Recognition of a DUF1318 domain by a minibinder

The target is a DUF1318 domain-containing protein, possibly just one domain of it, and the binder is a minibinder of 91 residues.

Target sequence: MADTIGNLIDKLTIANIRIWTAEDVKRKANATDKEIADACRITNVANCQRNDLIQEIDESLNHMVKTGQPQKLYKQGSTKMYGKDK

Starting binder sequence: GFDRDLASLIRDARAATERSEEPELLRRGRALAAGAPPGLRPRAEQAAQSFEYDASLVRSPEAWRVVVQNFADELEHLQGARERQLARLRQ

A model of the two together, with the target as the first chain:
Amino acid sequence: MADTIGNLIDKLTIANIRIWTAEDVKRKANATDKEIADACRITNVANCQRNDLIQEIDESLNHMVKTGQPQKLYKQGSTKMYGKDK
Amino acid sequence: GFDRDLASLIRDARAATERSEEPELLRRGRALAAGAPPGLRPRAEQAAQSFEYDASLVRSPEAWRVVVQNFADELEHLQGARERQLARLRQ
């Protein structure tokens, strides 16, 4: 199920925060080689997630421009939150 | 071209075990970014920049191997983005 652009931006924000936090670990004066490597693994995963989210946002915008159709919105609290559309 | 160079770089980064391979891998990553198709250059630049920066922070062979595998991972993600781009163009 595709997220709205707003939801994608929220997820992108979380990914950026995760990257920022892990980058701080890399820059600590007393970071061990293992701590830096562990932070690099975190930033690797989060950067990949970030890039995927950016691509999804761009594709959604391009699709709306190409088709002239606005994104679909769901009302908060009107849908069983775990089910697929029926 | 770009697609061949990307595939080759992924393979060589995955196979890399020694830090002495880093200068050539980085040079190739930068060259790849310089020739990137529209829309992919920022991701290619990020991969090379992350590799250079992370590699500069680690001292042990074990940590360097994590960094080079991360580089390969980022390039594989770039390859996936490129494949999606090409699929759309065939339309």
């Amino acid at each position: 199920m595709a997220d709205t652009i707003g939801n994608l931006i929220d997820k992108l924000t979380i990914a950026n925060i995760r990257i920022w936090t892990a980058e701080d670990v890399k820059r600590k004066a007393n970071a061990t080689d293992k701590e830096i490597a562990d932070a690099c693994r975190i930033t690797n995963v989060a950067n990949c997630q970030r890039n995927d989210l950016i691509q999804e946002i761009d594709e959604s915008l391009n699709h709306m421009v190409k088709t002239g159709q606005p994104q679909k919105l769901y009302k908060q609290g009107s849908t069983k939150m775990y089910g697929k559309d029926k | 071209g770009f697609d061949r160079d990307l595939a080759s770089l992924i393979r060589d980064a995955r196979a890399a075990t020694e830090r002495s391979e880093e200068p050539e891998l980085l040079r190739r990553g930068r060259a790849l970014a310089a020739g990137a198709p529209p829309g992919l250059r920022p991701r290619a630049e990020q991969a090379a920049q992350s590799f250079e920066y992370d590699a500069s922070l680690v001292r042990s062979p074990e940590a360097w191997r994590v960094v080079v595998q991360n580089f390969a991972d980022e390039l594989e993600h770039l390859q996936g983005a490129r494949e999606r781009q090409l699929a759309r163009l065939r339309q």

The site is mostly helical, running from the target's Glu23 and Lys26, past Asp33, Cys40 and Asn44, to Gln55 and Glu59. The binder meets it with its third and fourth helices and the loop between them. All structures and binding effects here are computed predictions, not experimental findings.

The first round changes the binder's asparagine 70 to arginine and arginine 88 to threonine, and is predicted to weaken binding. Arg70 still lies against the target's Asn44 but lacks the asparagine's hydrogen bond to the Cys40 backbone. Thr88, short and uncharged, gives up a salt bridge to the target's Glu59. Either loss could be responsible, and the starting design remains the running best.

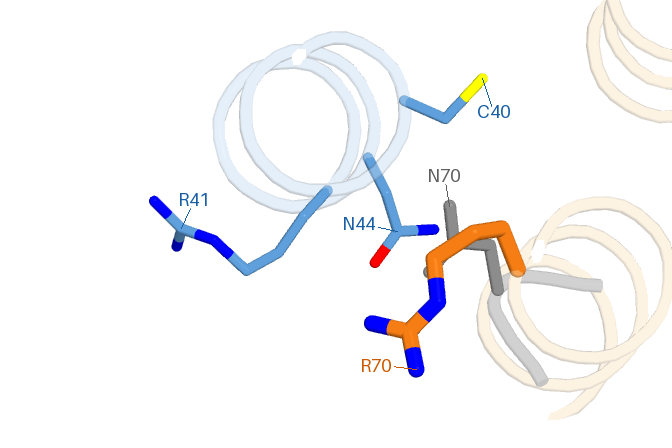
Asparagine 70 to arginine beside the target's Cys40, Arg41 and Asn44, with the old side chain gray, the new one orange and target residues blue. The close-ups each come from a single predicted structure, whose polar contacts are dashed; the description keeps to bonds found in a majority of the models.

Alanine 63 to serine, in the binder's fourth helix, is predicted to strengthen binding. The alanine only grazes the target's Asp33 and Ala37, whereas the serine hydroxyl donates a hydrogen bond to Asp33. That bond appears to outweigh the packing lost between the binder's Leu57 and Val58 and the target's Ile36. Ser63 joins the running best.

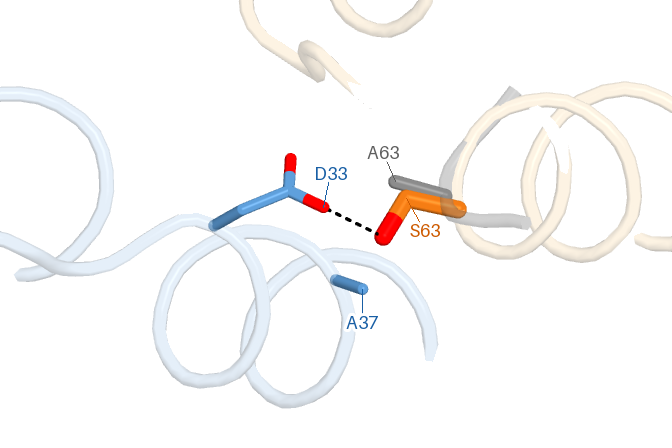
Alanine 63 to serine, with the target's Asp33 and Ala37.

Next, aspartate 54 to methionine is paired with valine 67 to tryptophan. Predicted binding weakens sharply, and no reliable pose emerges. Methionine cannot replace the aspartate's salt bridge to the target's Lys26, and tryptophan may crowd Cys40, which the valine only brushes. With both changed, the cause is uncertain.

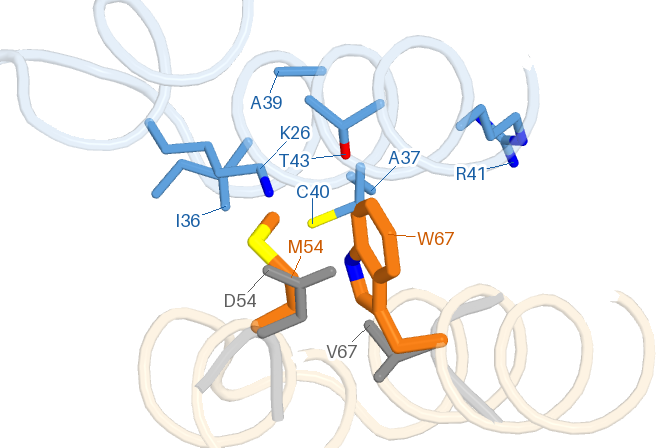
Aspartate 54 to methionine and valine 67 to tryptophan, laid onto the earlier pose near the target's Lys26, Ala37 and Cys40.

Serine 50 to arginine and glutamate 74 to phenylalanine together are predicted to strengthen binding. Where serine has no lasting contact, Arg50 reaches from the third helix to form a salt bridge with the target's Glu23 and rest against Asn47, although it nears the like-charged Lys26. In the fourth helix, Phe74 covers the target's Asn47 and Cys48, which the glutamate hardly reaches. Charge pairing and surface burial could each help, and both substitutions enter the running best.

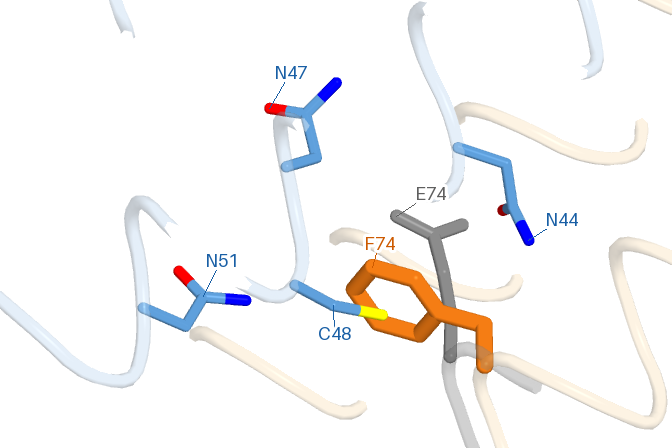
Glutamate 74 to phenylalanine, with the target's Asn44, Asn47, Cys48 and Asn51.

With arginine 43 to lysine and arginine 84 to phenylalanine, binding is predicted to weaken greatly. The binder's Arg43 hydrogen-bonds to the target's Gln55 and the backbone of Asn51; lysine keeps the charge but neither bond, and the pose shifts. Position 84 goes from marginal contact to none. The lost guanidinium at 43, with its several hydrogen-bond donors, is the likelier cause, though it is not tested alone.

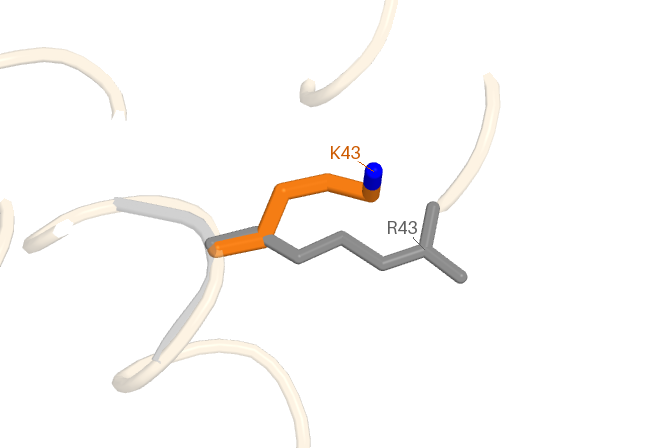
Arginine 43 to lysine, with the old binder laid onto the new pose.

The next round combines aspartate 54 to tyrosine with valine 67 to leucine, and a large weakening of binding is predicted. Tyr54 lies against the target's Ile36, Ala39 and Cys40 and hydrogen-bonds to its Thr43, while Leu67 fills in beside Ala37 and Cys40. These additions apparently cannot repay the loss of the salt bridge to Lys26 and the loosening of other contacts.

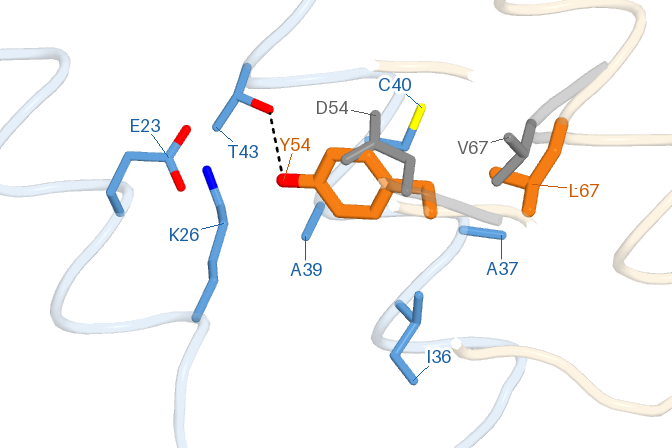
Aspartate 54 to tyrosine and valine 67 to leucine, with the target's Lys26, Ile36, Cys40 and Thr43.

Tyrosine 53 to phenylalanine leaves predicted binding essentially unchanged. The tyrosine only skims the target's Glu23, Lys26 and Arg27, so its hydroxyl seems dispensable. The new ring settles against Arg27 without evident benefit, and the running best keeps tyrosine.

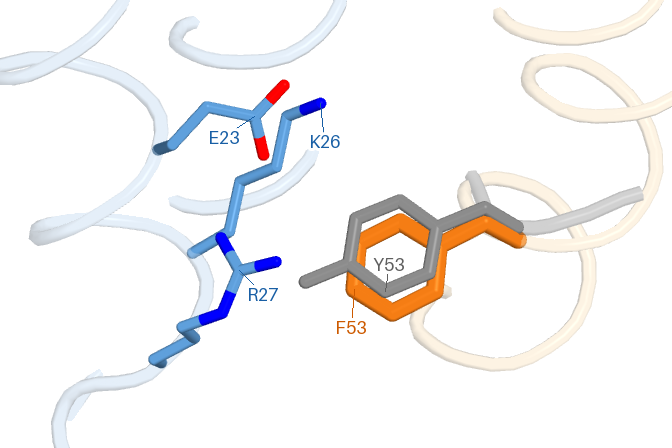
Tyrosine 53 to phenylalanine, with the target's Glu23, Lys26 and Arg27.

In the binder's loop, arginine 59 to phenylalanine is predicted to weaken binding severely, leaving no trustworthy pose. The arginine hydrogen-bonds to the backbone of the target's Ala31 and lies against Asp33, which its own backbone also binds. An uncharged ring with no donors presumably suits this polar corner poorly.

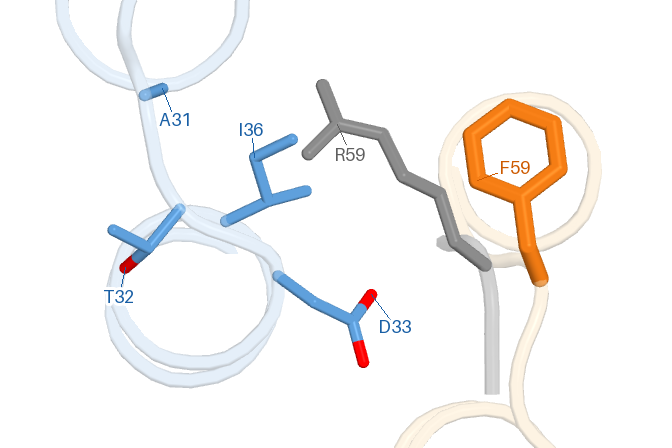
Arginine 59 to phenylalanine, laid onto the earlier pose near the target's Ala31, Thr32 and Asp33.

Changing glutamine 46 to valine and tyrosine 53 to histidine is predicted to weaken binding. The glutamine amide hydrogen-bonds to the target's Asn47 and Asn51; valine loses touch, and the binder's neighbouring Arg43 releases the Asn51 backbone. His53 gains a hydrogen bond to the target's Glu23, evidently too little to compensate.

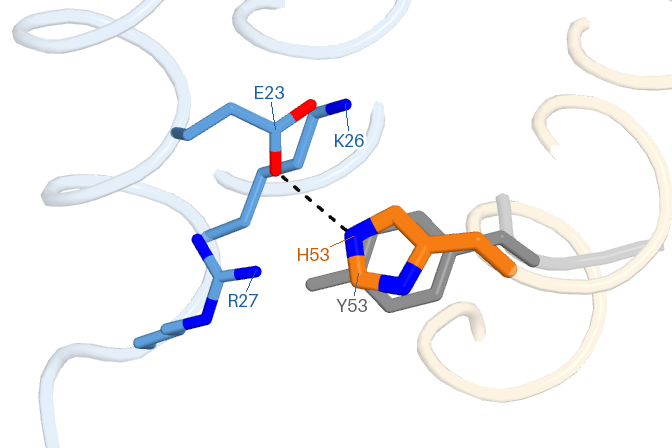
Tyrosine 53 to histidine, with the target's Glu23, Lys26 and Arg27.

Arginine 88 to histidine makes no appreciable difference to predicted binding. Histidine scarcely reaches the target's Glu59, but the binder's Arg84, one helical turn away, takes over the salt bridge, which may explain the tolerance. The running best retains Arg88.

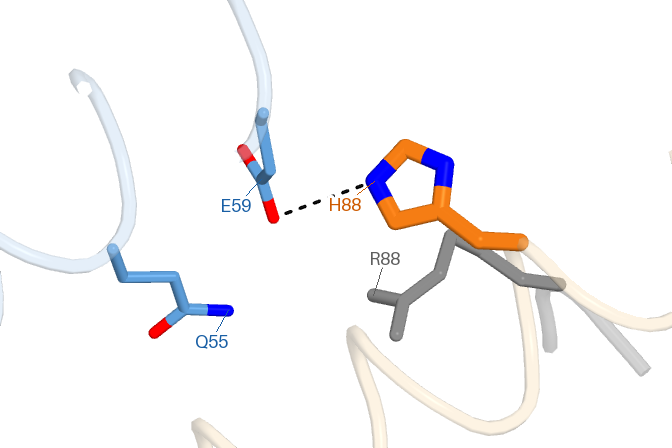
Arginine 88 to histidine, with the target's Gln55 and Glu59.

For serine 60 to arginine, the prediction is much weaker binding. This loop serine holds the target's Asp33 through both backbone and hydroxyl. Although arginine might seem a natural partner for aspartate, the binder adopts a different pose, with Arg60 at the target's Asp52 and Gln55. The original fit probably requires a small side chain.

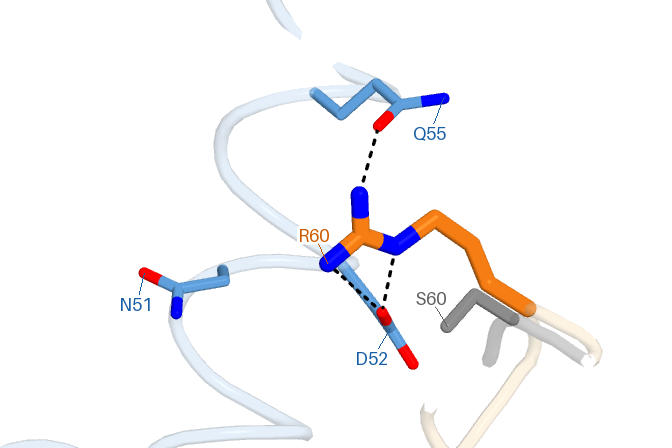
Serine 60 to arginine near the target's Asn51, Asp52 and Gln55, with the old binder laid onto the new pose.

Aspartate 54 to alanine, made alone, is predicted to weaken binding greatly. Alanine still touches the target's Cys40, but the salt bridge to Lys26 disappears, and the binder's Arg59 slips from the target's Ala31. Methionine, tyrosine and alanine differ widely in size yet all lack a carboxylate, suggesting that the charge matters, even with the target's acidic Glu23 nearby.

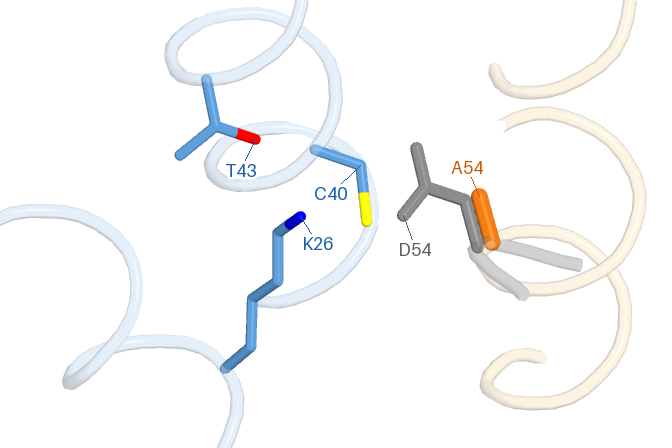
Aspartate 54 to alanine, with the target's Lys26, Cys40 and Thr43.

Predicted binding holds steady with tyrosine 53 to lysine. The lysine finds no stable partner, not even the target's Glu23, and little is lost with the loosely placed ring. The running best is unchanged.

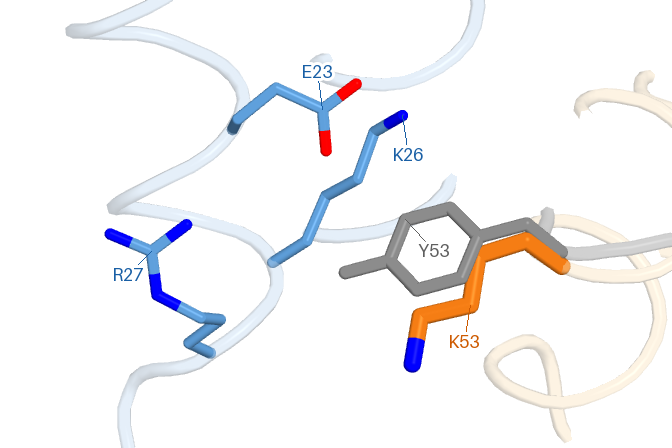
Tyrosine 53 to lysine, with the target's Glu23, Lys26 and Arg27.

Arginine 43 to histidine, together with serine 60 to histidine, is predicted to weaken binding substantially. His43 touches the target's Asn51 but makes neither of the arginine's hydrogen bonds. His60 keeps the backbone bond to the target's Asp33 while losing the side-chain one, and the binder's adjacent Arg59 loses contacts too. Both regions may contribute.

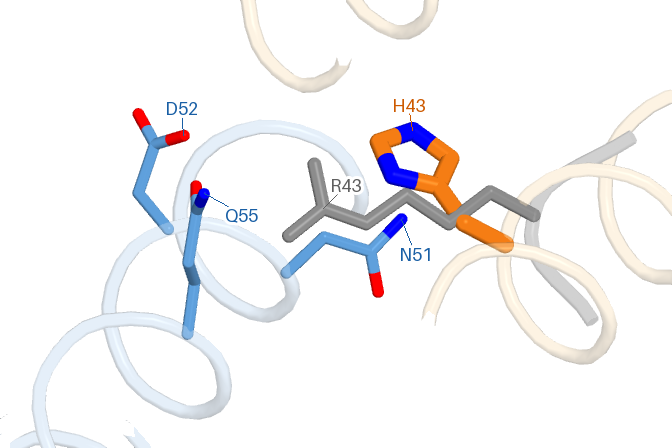
Arginine 43 to histidine, with the target's Asn51, Asp52 and Gln55.

Asparagine 70 to tyrosine is predicted to weaken binding. The ring spreads across the target's Cys40, Arg41 and Asn44, but the hydrogen bond to the Cys40 backbone goes, as it does with arginine. A compact amide seems to serve better here than broad contact.

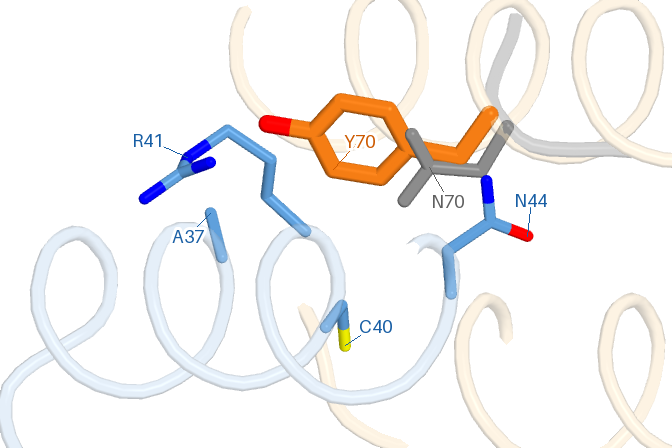
Asparagine 70 to tyrosine, with the target's Cys40, Arg41 and Asn44.

When glutamine 46 to leucine accompanies valine 58 to isoleucine, predicted binding weakens. Leu46 leans on the target's Asn47 but cannot hydrogen-bond to it or to Asn51. The larger Ile58 makes firmer contact with the target's Ala37, without rescuing the pair.

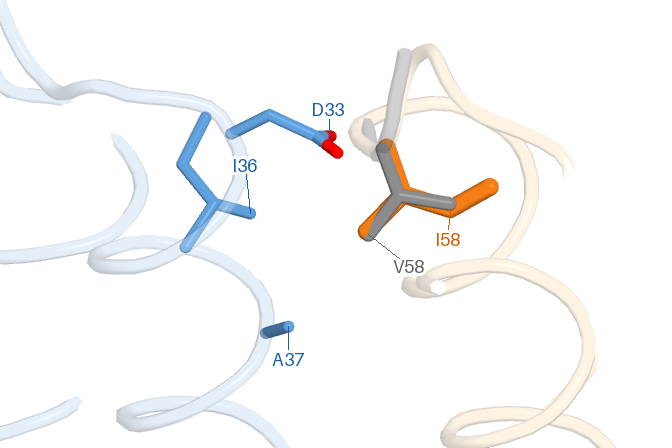
Valine 58 to isoleucine, with the target's Asp33, Ile36 and Ala37.

Glutamine 46 to leucine, now with tyrosine 53 to serine, is also predicted to weaken binding. Here Leu46 has no lasting contact, and Ser53 only grazes the target's Arg27. Since position 53 tolerates other changes and every variant lacking Gln46 fares worse, the missing amide is the probable cause.

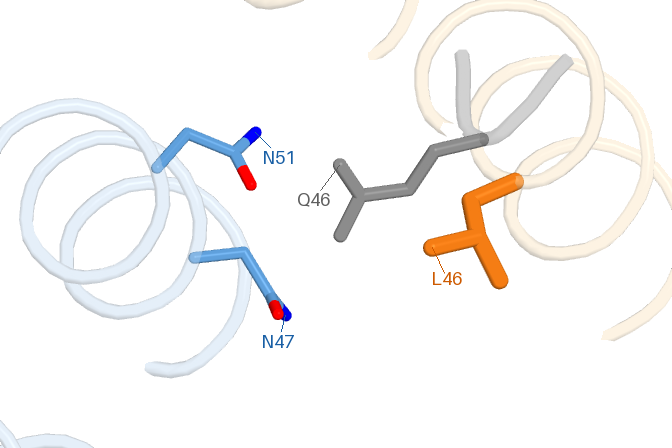
Glutamine 46 to leucine, with the target's Asn47 and Asn51.

Phenylalanine 74 to asparagine is predicted to weaken binding. Asn74 hydrogen-bonds to the target's Asn44, as do the side chains of the binder's Asn70 and Asp73, but the cover over Asn47 and Cys48 is gone. This single substitution suggests that the ring's packing is worth more than the added polar contacts.

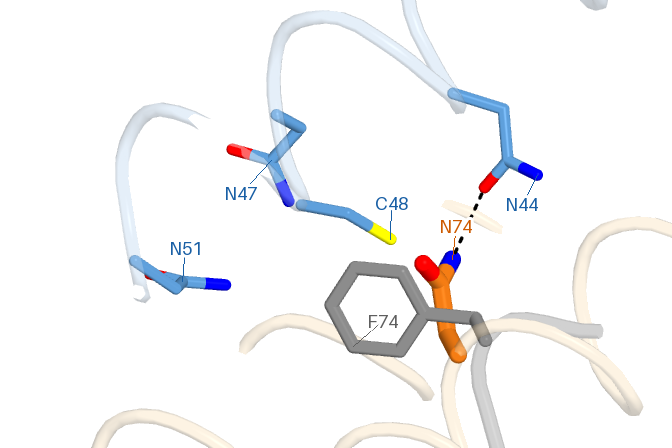
Phenylalanine 74 to asparagine, with the target's Asn44, Asn47, Cys48 and Asn51.

The best design overall carries serine 50 to arginine, alanine 63 to serine and glutamate 74 to phenylalanine. It is predicted to bind far more strongly than the starting design, with a confidently modelled interface.

Final binder sequence: GFDRDLASLIRDARAATERSEEPELLRRGRALAAGAPPGLRPRAEQAAQRFEYDASLVRSPESWRVVVQNFADFLEHLQGARERQLARLRQ

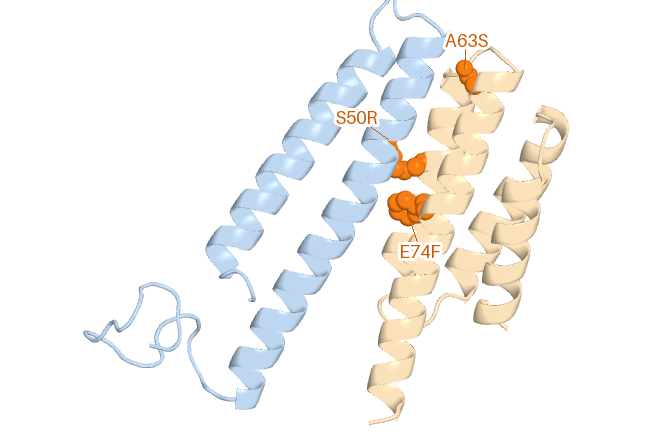
The final complex, with the target pale blue, the binder pale orange and side chains that differ from the start as orange spheres.

For this target, the predictions favor a largely polar interface with well-matched side chains. They call for an aspartate at binder position 54 facing the target's Lys26, and for arginine at 59 and small hydroxyl donors at 60 and 63 around the target's Ala31 and Asp33. An amide at 70 reaches the target's Cys40 backbone, and an aromatic ring at 74 covers its Asn47 and Cys48. On evidence from paired substitutions only, they also favor Arg43 and Gln46 against the target's Asn47, Asn51 and Gln55, and Arg50 toward its Glu23. Binder positions 53 and 88 appear more forgiving. The predictions argue against removing the charge at 54, enlarging the side chain at 60 or 70, and trading established hydrogen bonds for hydrophobic bulk.